Designing a minibinder against a sugar phosphate isomerase

A lone tryptophan sits on a loop at one edge of this site, beside helices that mix nonpolar side chains with many acidic ones. The target is a sugar phosphate isomerase from Actinomycetes, possibly just one domain of it, and the binder is a 66-residue minibinder with two helices.

Target sequence: MLLWDQELAPVREELPAIPAPQRLALAMAAMEWTRDAMGRIETPEVRDYLDRALTAGRDAVSAGRDRIELSDETLDEYEDVLDLADEPGASHLLSAVLACADAPEGLTGEVLYGVLSFCYEGLLDRAELPEWTVEAERANARCVETIAVQKRLVQDALTPAGGSG

Starting binder: QRPSEKERIKTFRKFLMLLAFRGYRVQKELKDVDDDDDEEVIAIRAALLKLWLEVYRELRDLVTED

Co-folded model of the target and the binder:
Amino acid sequence: MLLWDQELAPVREELPAIPAPQRLALAMAAMEWTRDAMGRIETPEVRDYLDRALTAGRDAVSAGRDRIELSDETLDEYEDVLDLADEPGASHLLSAVLACADAPEGLTGEVLYGVLSFCYEGLLDRAELPEWTVEAERANARCVETIAVQKRLVQDALTPAGGSG
Amino acid sequence: QRPSEKERIKTFRKFLMLLAFRGYRVQKELKDVDDDDDEEVIAIRAALLKLWLEVYRELRDLVTED
Repeated sequence: MLLWDQELAPVREELPAIPAPQRLALAMAAMEWTRDAMGRIETPEVRDYLDRALTAGRDAVSAGRDRIELSDETLDEYEDVLDLADEPGASHLLSAVLACADAPEGLTGEVLYGVLSFCYEGLLDRAELPEWTVEAERANARCVETIAVQKRLVQDALTPAGGSG
Repeated sequence: QRPSEKERIKTFRKFLMLLAFRGYRVQKELKDVDDDDDEEVIAIRAALLKLWLEVYRELRDLVTED
């Protein structure tokens, strides 16, 4: 059990209250933040793939859709790109993208929870902690920051504009 | 001799990602067909996606149980 599981468990039950297009927008915000927080992905094929997939996700959000639509060209490349995704965290972002594209009922609360989990684990892998314990995660500024960002994204999606602060 | 538990989990994770990808490809190819078939494919893909997310977290927890 990770620190993330303890901290996000209460949030899990709130996710279905967010409308599906807004769940996709939230997933996109989390994945984009996570990619930026990881720093530069050095393998060009992986980096370029993620940029194209996240662009497709932004297009889906702008169109009011509830999942990512990947082009045939992007799909044809996925297996080869996954094989090259050896850098810490890269395969986690690829998994998050696929979960958003392979969401047959739209981005449900459970799929969104899984996307957030992949984002956190990607950053956890990138952090190269000596061990994956709750104590080590709590001591790591990136782990704590990621949990806070994800909680804020969910709170913002649940809160009407103009709420009191 | 044996791959580390972390390496076995990484290999199994990539295998689950490929299974999810194949499910996605099947549905995309079937979208040009009758919508009645979409309900059965949708249910299978939804079950596989749920299974992928659950099994992955269970395997991750096994790696962290030392």

All structures and outcomes here come from computed predictions, not from measurements. Each trial mutates the best design so far, called the reference, and is compared with it. Mutations are always in the binder, and target residues are marked as such.

How does the binder fare with K to E at position 6, R to N at position 45 and Y to R at position 56? It is predicted to fare about equally, so the reference stays. On helix 2, Y56 hydrogen-bonds to target H92 and E121. R56 instead forms a salt bridge with target E121 and a hydrogen bond to S117, while still lying against F118. N45 gives up a salt bridge to target D102, and position 6 on helix 1 has little contact either way. Gains and losses may cancel.

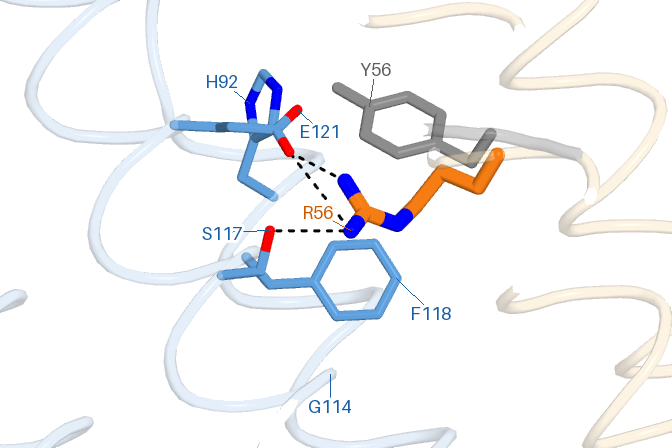
Y to R at position 56 near target H92, S117, F118 and E121, with the old side chain gray, the new one orange and target residues blue. Dashes in these pictures mark polar contacts in a single prediction; only those that persist from model to model count as bonds in the text.

Do L to M at position 18, F to M at position 21 and R to Y at position 25 make a better binder? No, the prediction puts it on par, and they are set aside. On helix 1, M21 keeps the phenylalanine's contacts with target Y78, E79 and L98 but misses L75. M18 only grazes the target, and Y25 loses the salt bridge to target D76. Flexible methionine seems an adequate substitute for the ring here.

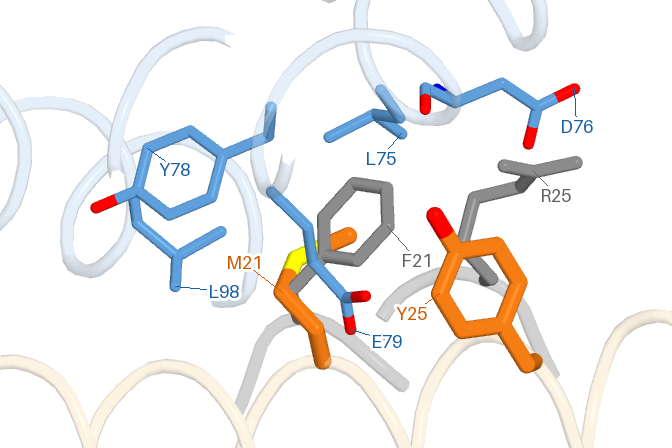
F to M at position 21 and R to Y at position 25, near target L75, D76, Y78, E79 and L98.

What is the expected outcome of R to Q at position 45? Binding is likely comparable, and the reference is unchanged. Glutamine replaces the salt bridge to target D102 with a hydrogen bond and still rests against P104. A neutral hydrogen-bond donor apparently serves as well as a charge in this design.

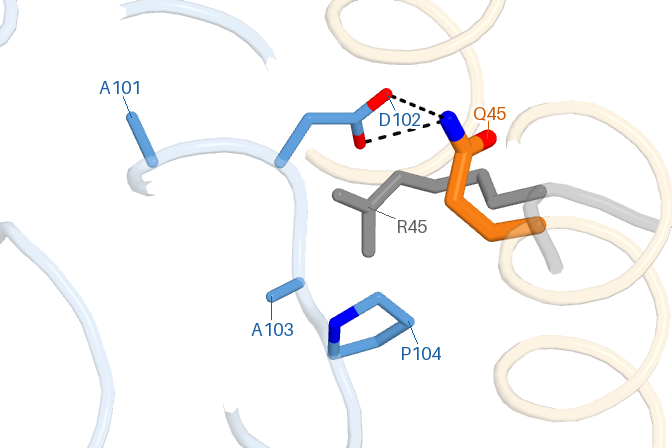
R to Q at position 45, beside target D102 and P104.

Is binding preserved, improved or reduced by T to F at position 64? It is predicted to be preserved, so T64 stays. At the end of helix 2, threonine already touches target W132, and the larger ring also reaches L2. The extra nonpolar contact brings no clear benefit.

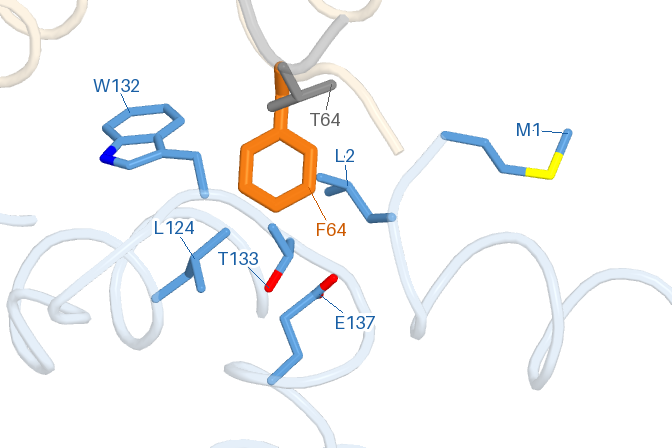
T to F at position 64, near target M1, L2 and W132.

How does the binder fare with R to H at position 13 and G to N at position 23? It is predicted to fare better and becomes the reference. On helix 1, H13 keeps the arginine's hydrogen bond to target S91 and contact with H92, and adds a hydrogen bond to S95. N23 only brushes target D102, though replacing glycine may steady the helix. Binder M17 also gains contact with target Y78 and L94. Neither mutation can be credited alone.

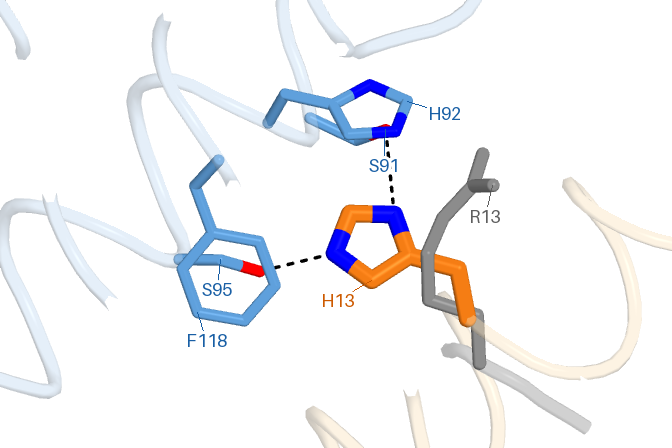
R to H at position 13, among target S91, H92, S95 and F118.

Does I to V at position 9 make a better binder? No, the two are modelled as on par, and I9 is kept. Both side chains lie against target W132 from helix 1, so the additional carbon of isoleucine seems to matter little.

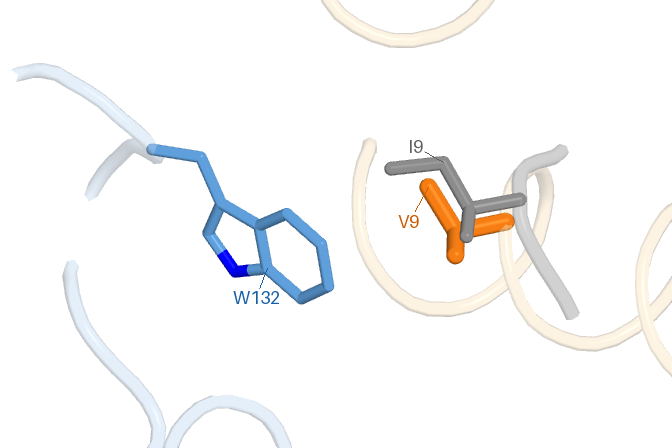
I to V at position 9, next to target W132.

What is the expected outcome of M to K at position 17? Binding is likely much improved, and this becomes the reference. Methionine sits in the middle of helix 1 against target Y78, L82, S91, L94 and S95. With lysine the binder shifts its pose, and K17 hydrogen-bonds to the backbone of target L82 and D83 and forms a salt bridge with D86. Exposed carbonyls and a carboxylate at the end of a target helix are natural partners for a positive charge, which plausibly explains the gain. The shift may contribute too, bringing binder L16 against target H92 and moving H13 from target S91 to D125.

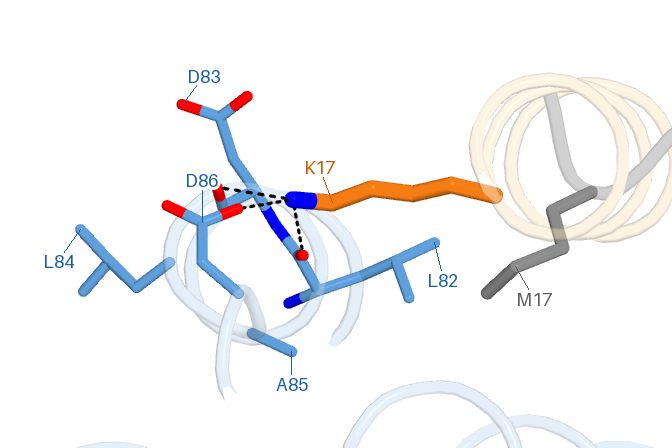
M to K at position 17 near target L82, D83 and D86, with the old binder laid onto the new pose.

Is binding preserved, improved or reduced by L to F at position 53, Y to F at position 56 and R to H at position 60? Predicted binding is sharply reduced, so all three are dropped. The variant has no reliable pose. In the reference, L53 and Y56 of helix 2 cover target F118, Y56 hydrogen-bonds to target E121, and R60 forms salt bridges with target D5 and E121. Losing the hydroxyl and the long positive side chain could strand those acids, and F53 might crowd the surface, but the causes cannot be separated.

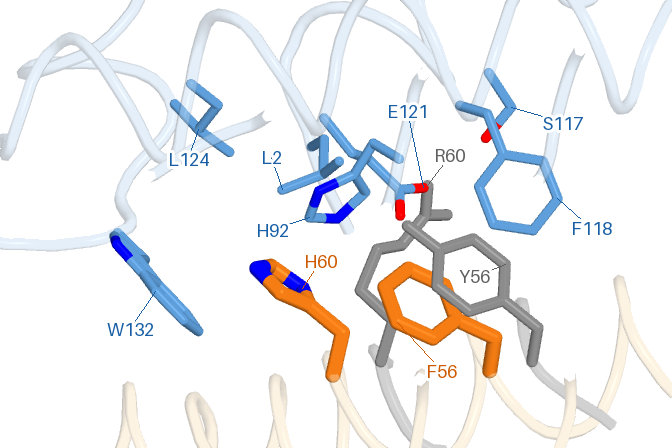
R to H at position 60 and Y to F at position 56, near target L2, S117, F118 and E121.

How does the binder fare with L to I at position 16 and R to I at position 45? It is predicted to fare far worse, and the reference holds. No trustworthy pose emerges. In the reference, L16 lies against target S91 and H92, and R45 hydrogen-bonds to the backbone of target D102. Isoleucine cannot make that bond with its side chain, and its branching close to the backbone might fit poorly at either position.

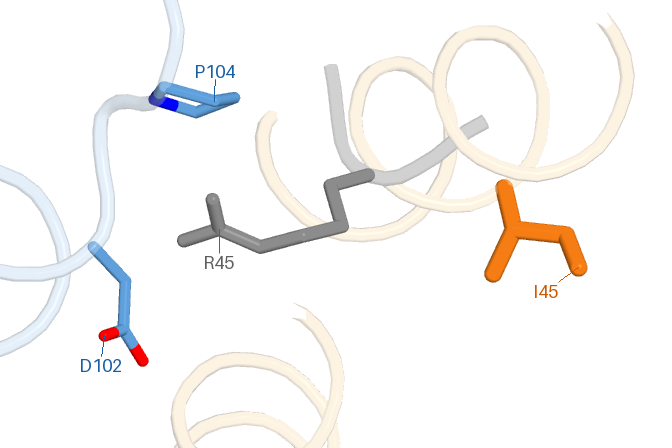
R to I at position 45 near target D102 and P104, with the variant laid onto the earlier design's pose.

Does F to V at position 12 make a better binder? No, it is predicted to be a far poorer one, and F12 stays. Neither side chain on helix 1 makes steady contact with the target, so direct contacts do not explain this. Nearby, binder H13 moves from target D125 to H92, and binder E5 loses its hydrogen bond to the target W132 backbone, hinting at an indirect effect on how the helix sits.

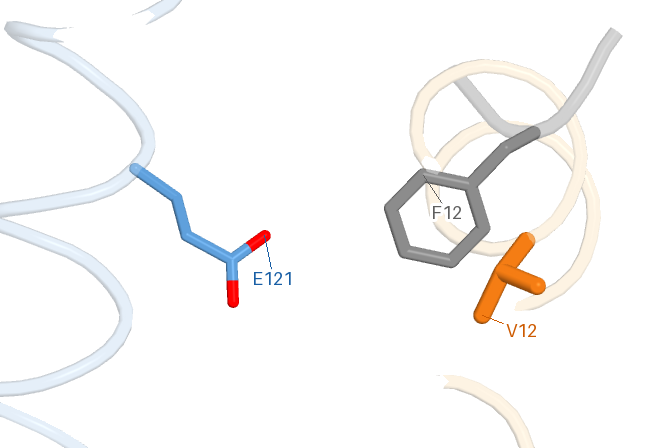
F to V at position 12, near target E121.

What is the expected outcome of E to Q at position 5? Binding is likely improved, making this the reference. Near the start of helix 1, E5 puts a negative charge beside target E131. Glutamine keeps the hydrogen bond to the target W132 backbone and rests against both residues. Since the two side chains are similar in shape, relief of charge repulsion is the probable reason.

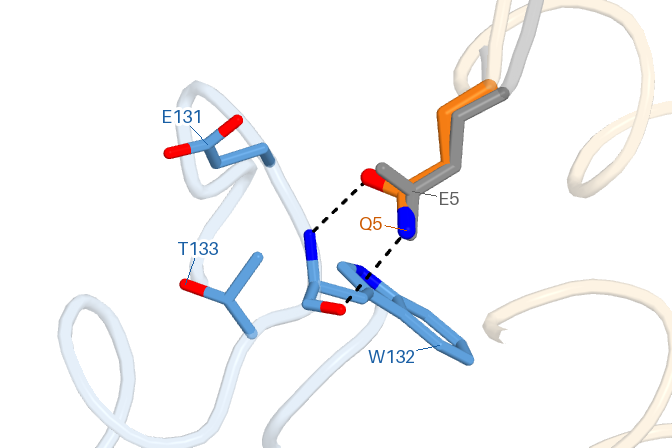
E to Q at position 5, beside target E131, W132 and T133.

Is binding preserved, improved or reduced by V to T at position 55 and T to V at position 64? It is predicted to be preserved, and neither is adopted. Position 55 on helix 2 has no lasting target contact with either residue. V64 loses a hydrogen bond to the target M1 backbone but still touches L2 and W132, suggesting that the bond is dispensable.

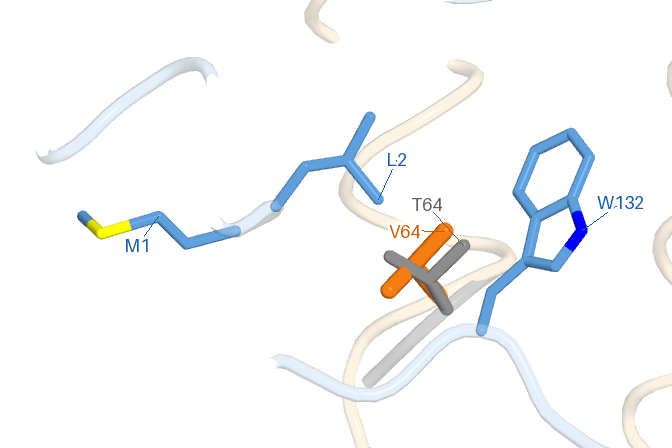
T to V at position 64, near target M1, L2 and W132.

How does the binder fare with F to V at position 12 and A to E at position 46? It is predicted to fare far worse, so the reference remains. F12 now lies against target E121, a contact valine does not keep, and binder H13 and L16 lose contact with target D125 and H92 respectively. On helix 2, A46 touches target E105, whereas E46 just skims P104. The earlier result with V12 casts suspicion on it, though this pair does not isolate it.

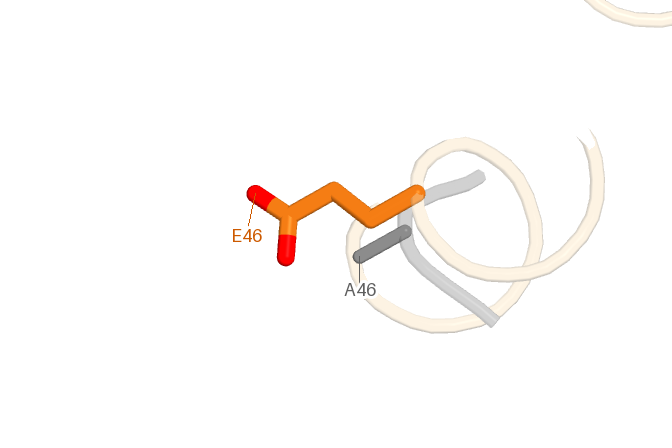
A to E at position 46, with the old binder laid onto the new pose and no target residue close enough to be drawn.

Do F to V at position 12, H to R at position 13 and A to T at position 20 make a better binder? Yes, it is predicted to be better, and all three enter the reference. V12 now touches target W132, and R13 adds a salt bridge with target D125. Where A20 scarcely reached the target, T20 fits against its Y78 and L82 and hydrogen-bonds to S95, matching a partly polar patch with a methyl and a hydroxyl. The new neighbours may offset a cost of valine or change its fit, so no single mutation earns the credit.

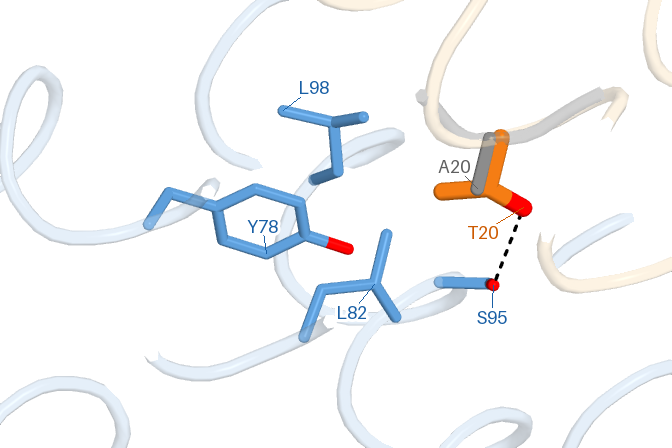
A to T at position 20, among target Y78, L82, S95 and L98.

What is the expected outcome of A to E at position 46 alone? Binding is likely comparable, and A46 is retained. The contact moves from target E105 to P104, while binder N23 gains a hydrogen bond to target D102 and binder R45 loses its salt bridge there. This tolerance points toward V12 as the trouble in the earlier pair, although the reference has since changed.

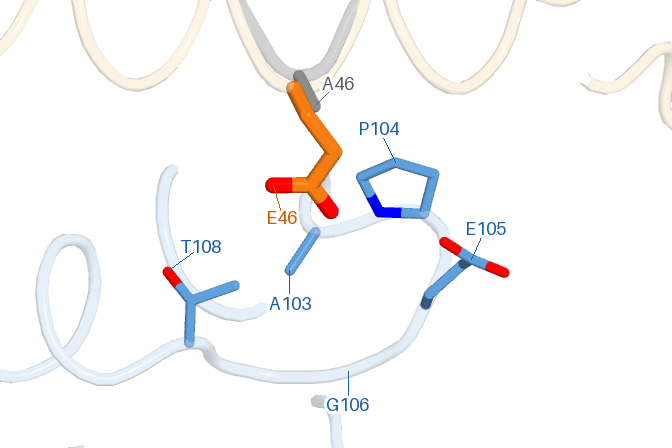
A to E at position 46, near target A103, P104 and E105.

Is binding preserved, improved or reduced by R to G at position 45? It is predicted to be reduced, so R45 stays. Glycine gives up the salt bridge and backbone hydrogen bond to target D102 and hardly reaches P104, while binder K17 and T20 lose some of their hold around target L82. Asparagine also made little contact yet was tolerated in an earlier combination, so glycine's tendency to loosen a helix may be part of the cost.

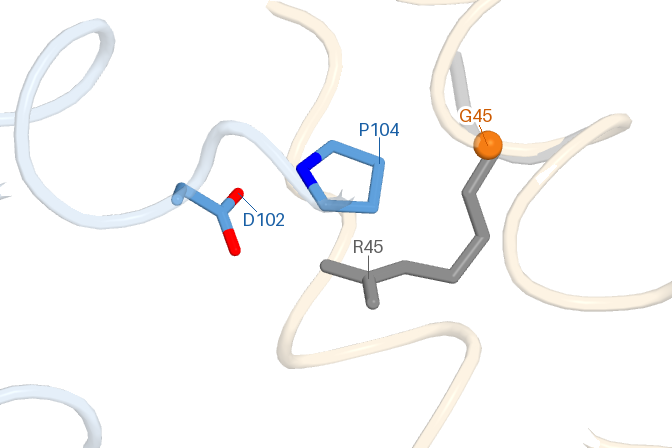
R to G at position 45, beside target D102 and P104.

How does the binder fare with I to K at position 42? It is predicted to fare about equally, leaving the reference in place. Both residues rest against target P104 from helix 2. The carbon chain of lysine can probably stand in for isoleucine, and its charge forms no salt bridge.

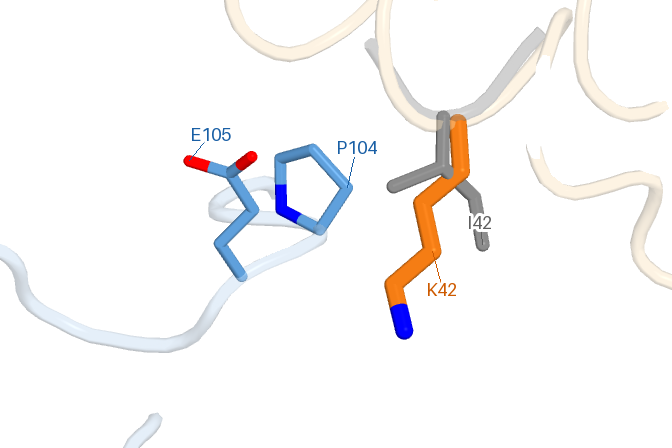
I to K at position 42, near target P104 and E105.

The best design overall is the current reference, predicted to bind far better than the start. It carries Q5, V12, K17, T20 and N23, with position 13 back to its original arginine.

Final binder: QRPSQKERIKTVRKFLKLLTFRNYRVQKELKDVDDDDDEEVIAIRAALLKLWLEVYRELRDLVTED

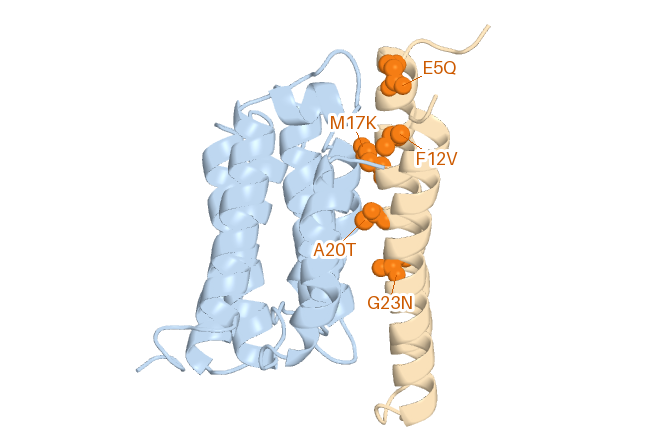
The whole final complex, with the target pale blue, the binder pale orange and side chains that differ from the start as orange spheres.

On helix 1, the predictions favor lysine at position 17, reaching target D86 and the nearby backbone, and neutral glutamine at position 5 beside target E131. They favor V12, R13 and T20 as a set, meeting target W132, D125 and S95 respectively. On helix 2, they support keeping L53, Y56 and R60 as a group around target F118, E121 and D5, and a polar side chain at position 45, where arginine reaches target D102. Binder L16 and W52 also cover target F118, though neither was tested alone.

Positions 9, 42, 46 and 64 appear to allow some variety. The predictions argue against an acid at position 5, glycine at 45, isoleucine at both 16 and 45, and valine at 12 without its accompanying mutations. Overall, they favor covering the target's nonpolar patches while meeting the surrounding acids with positive or neutral polar side chains.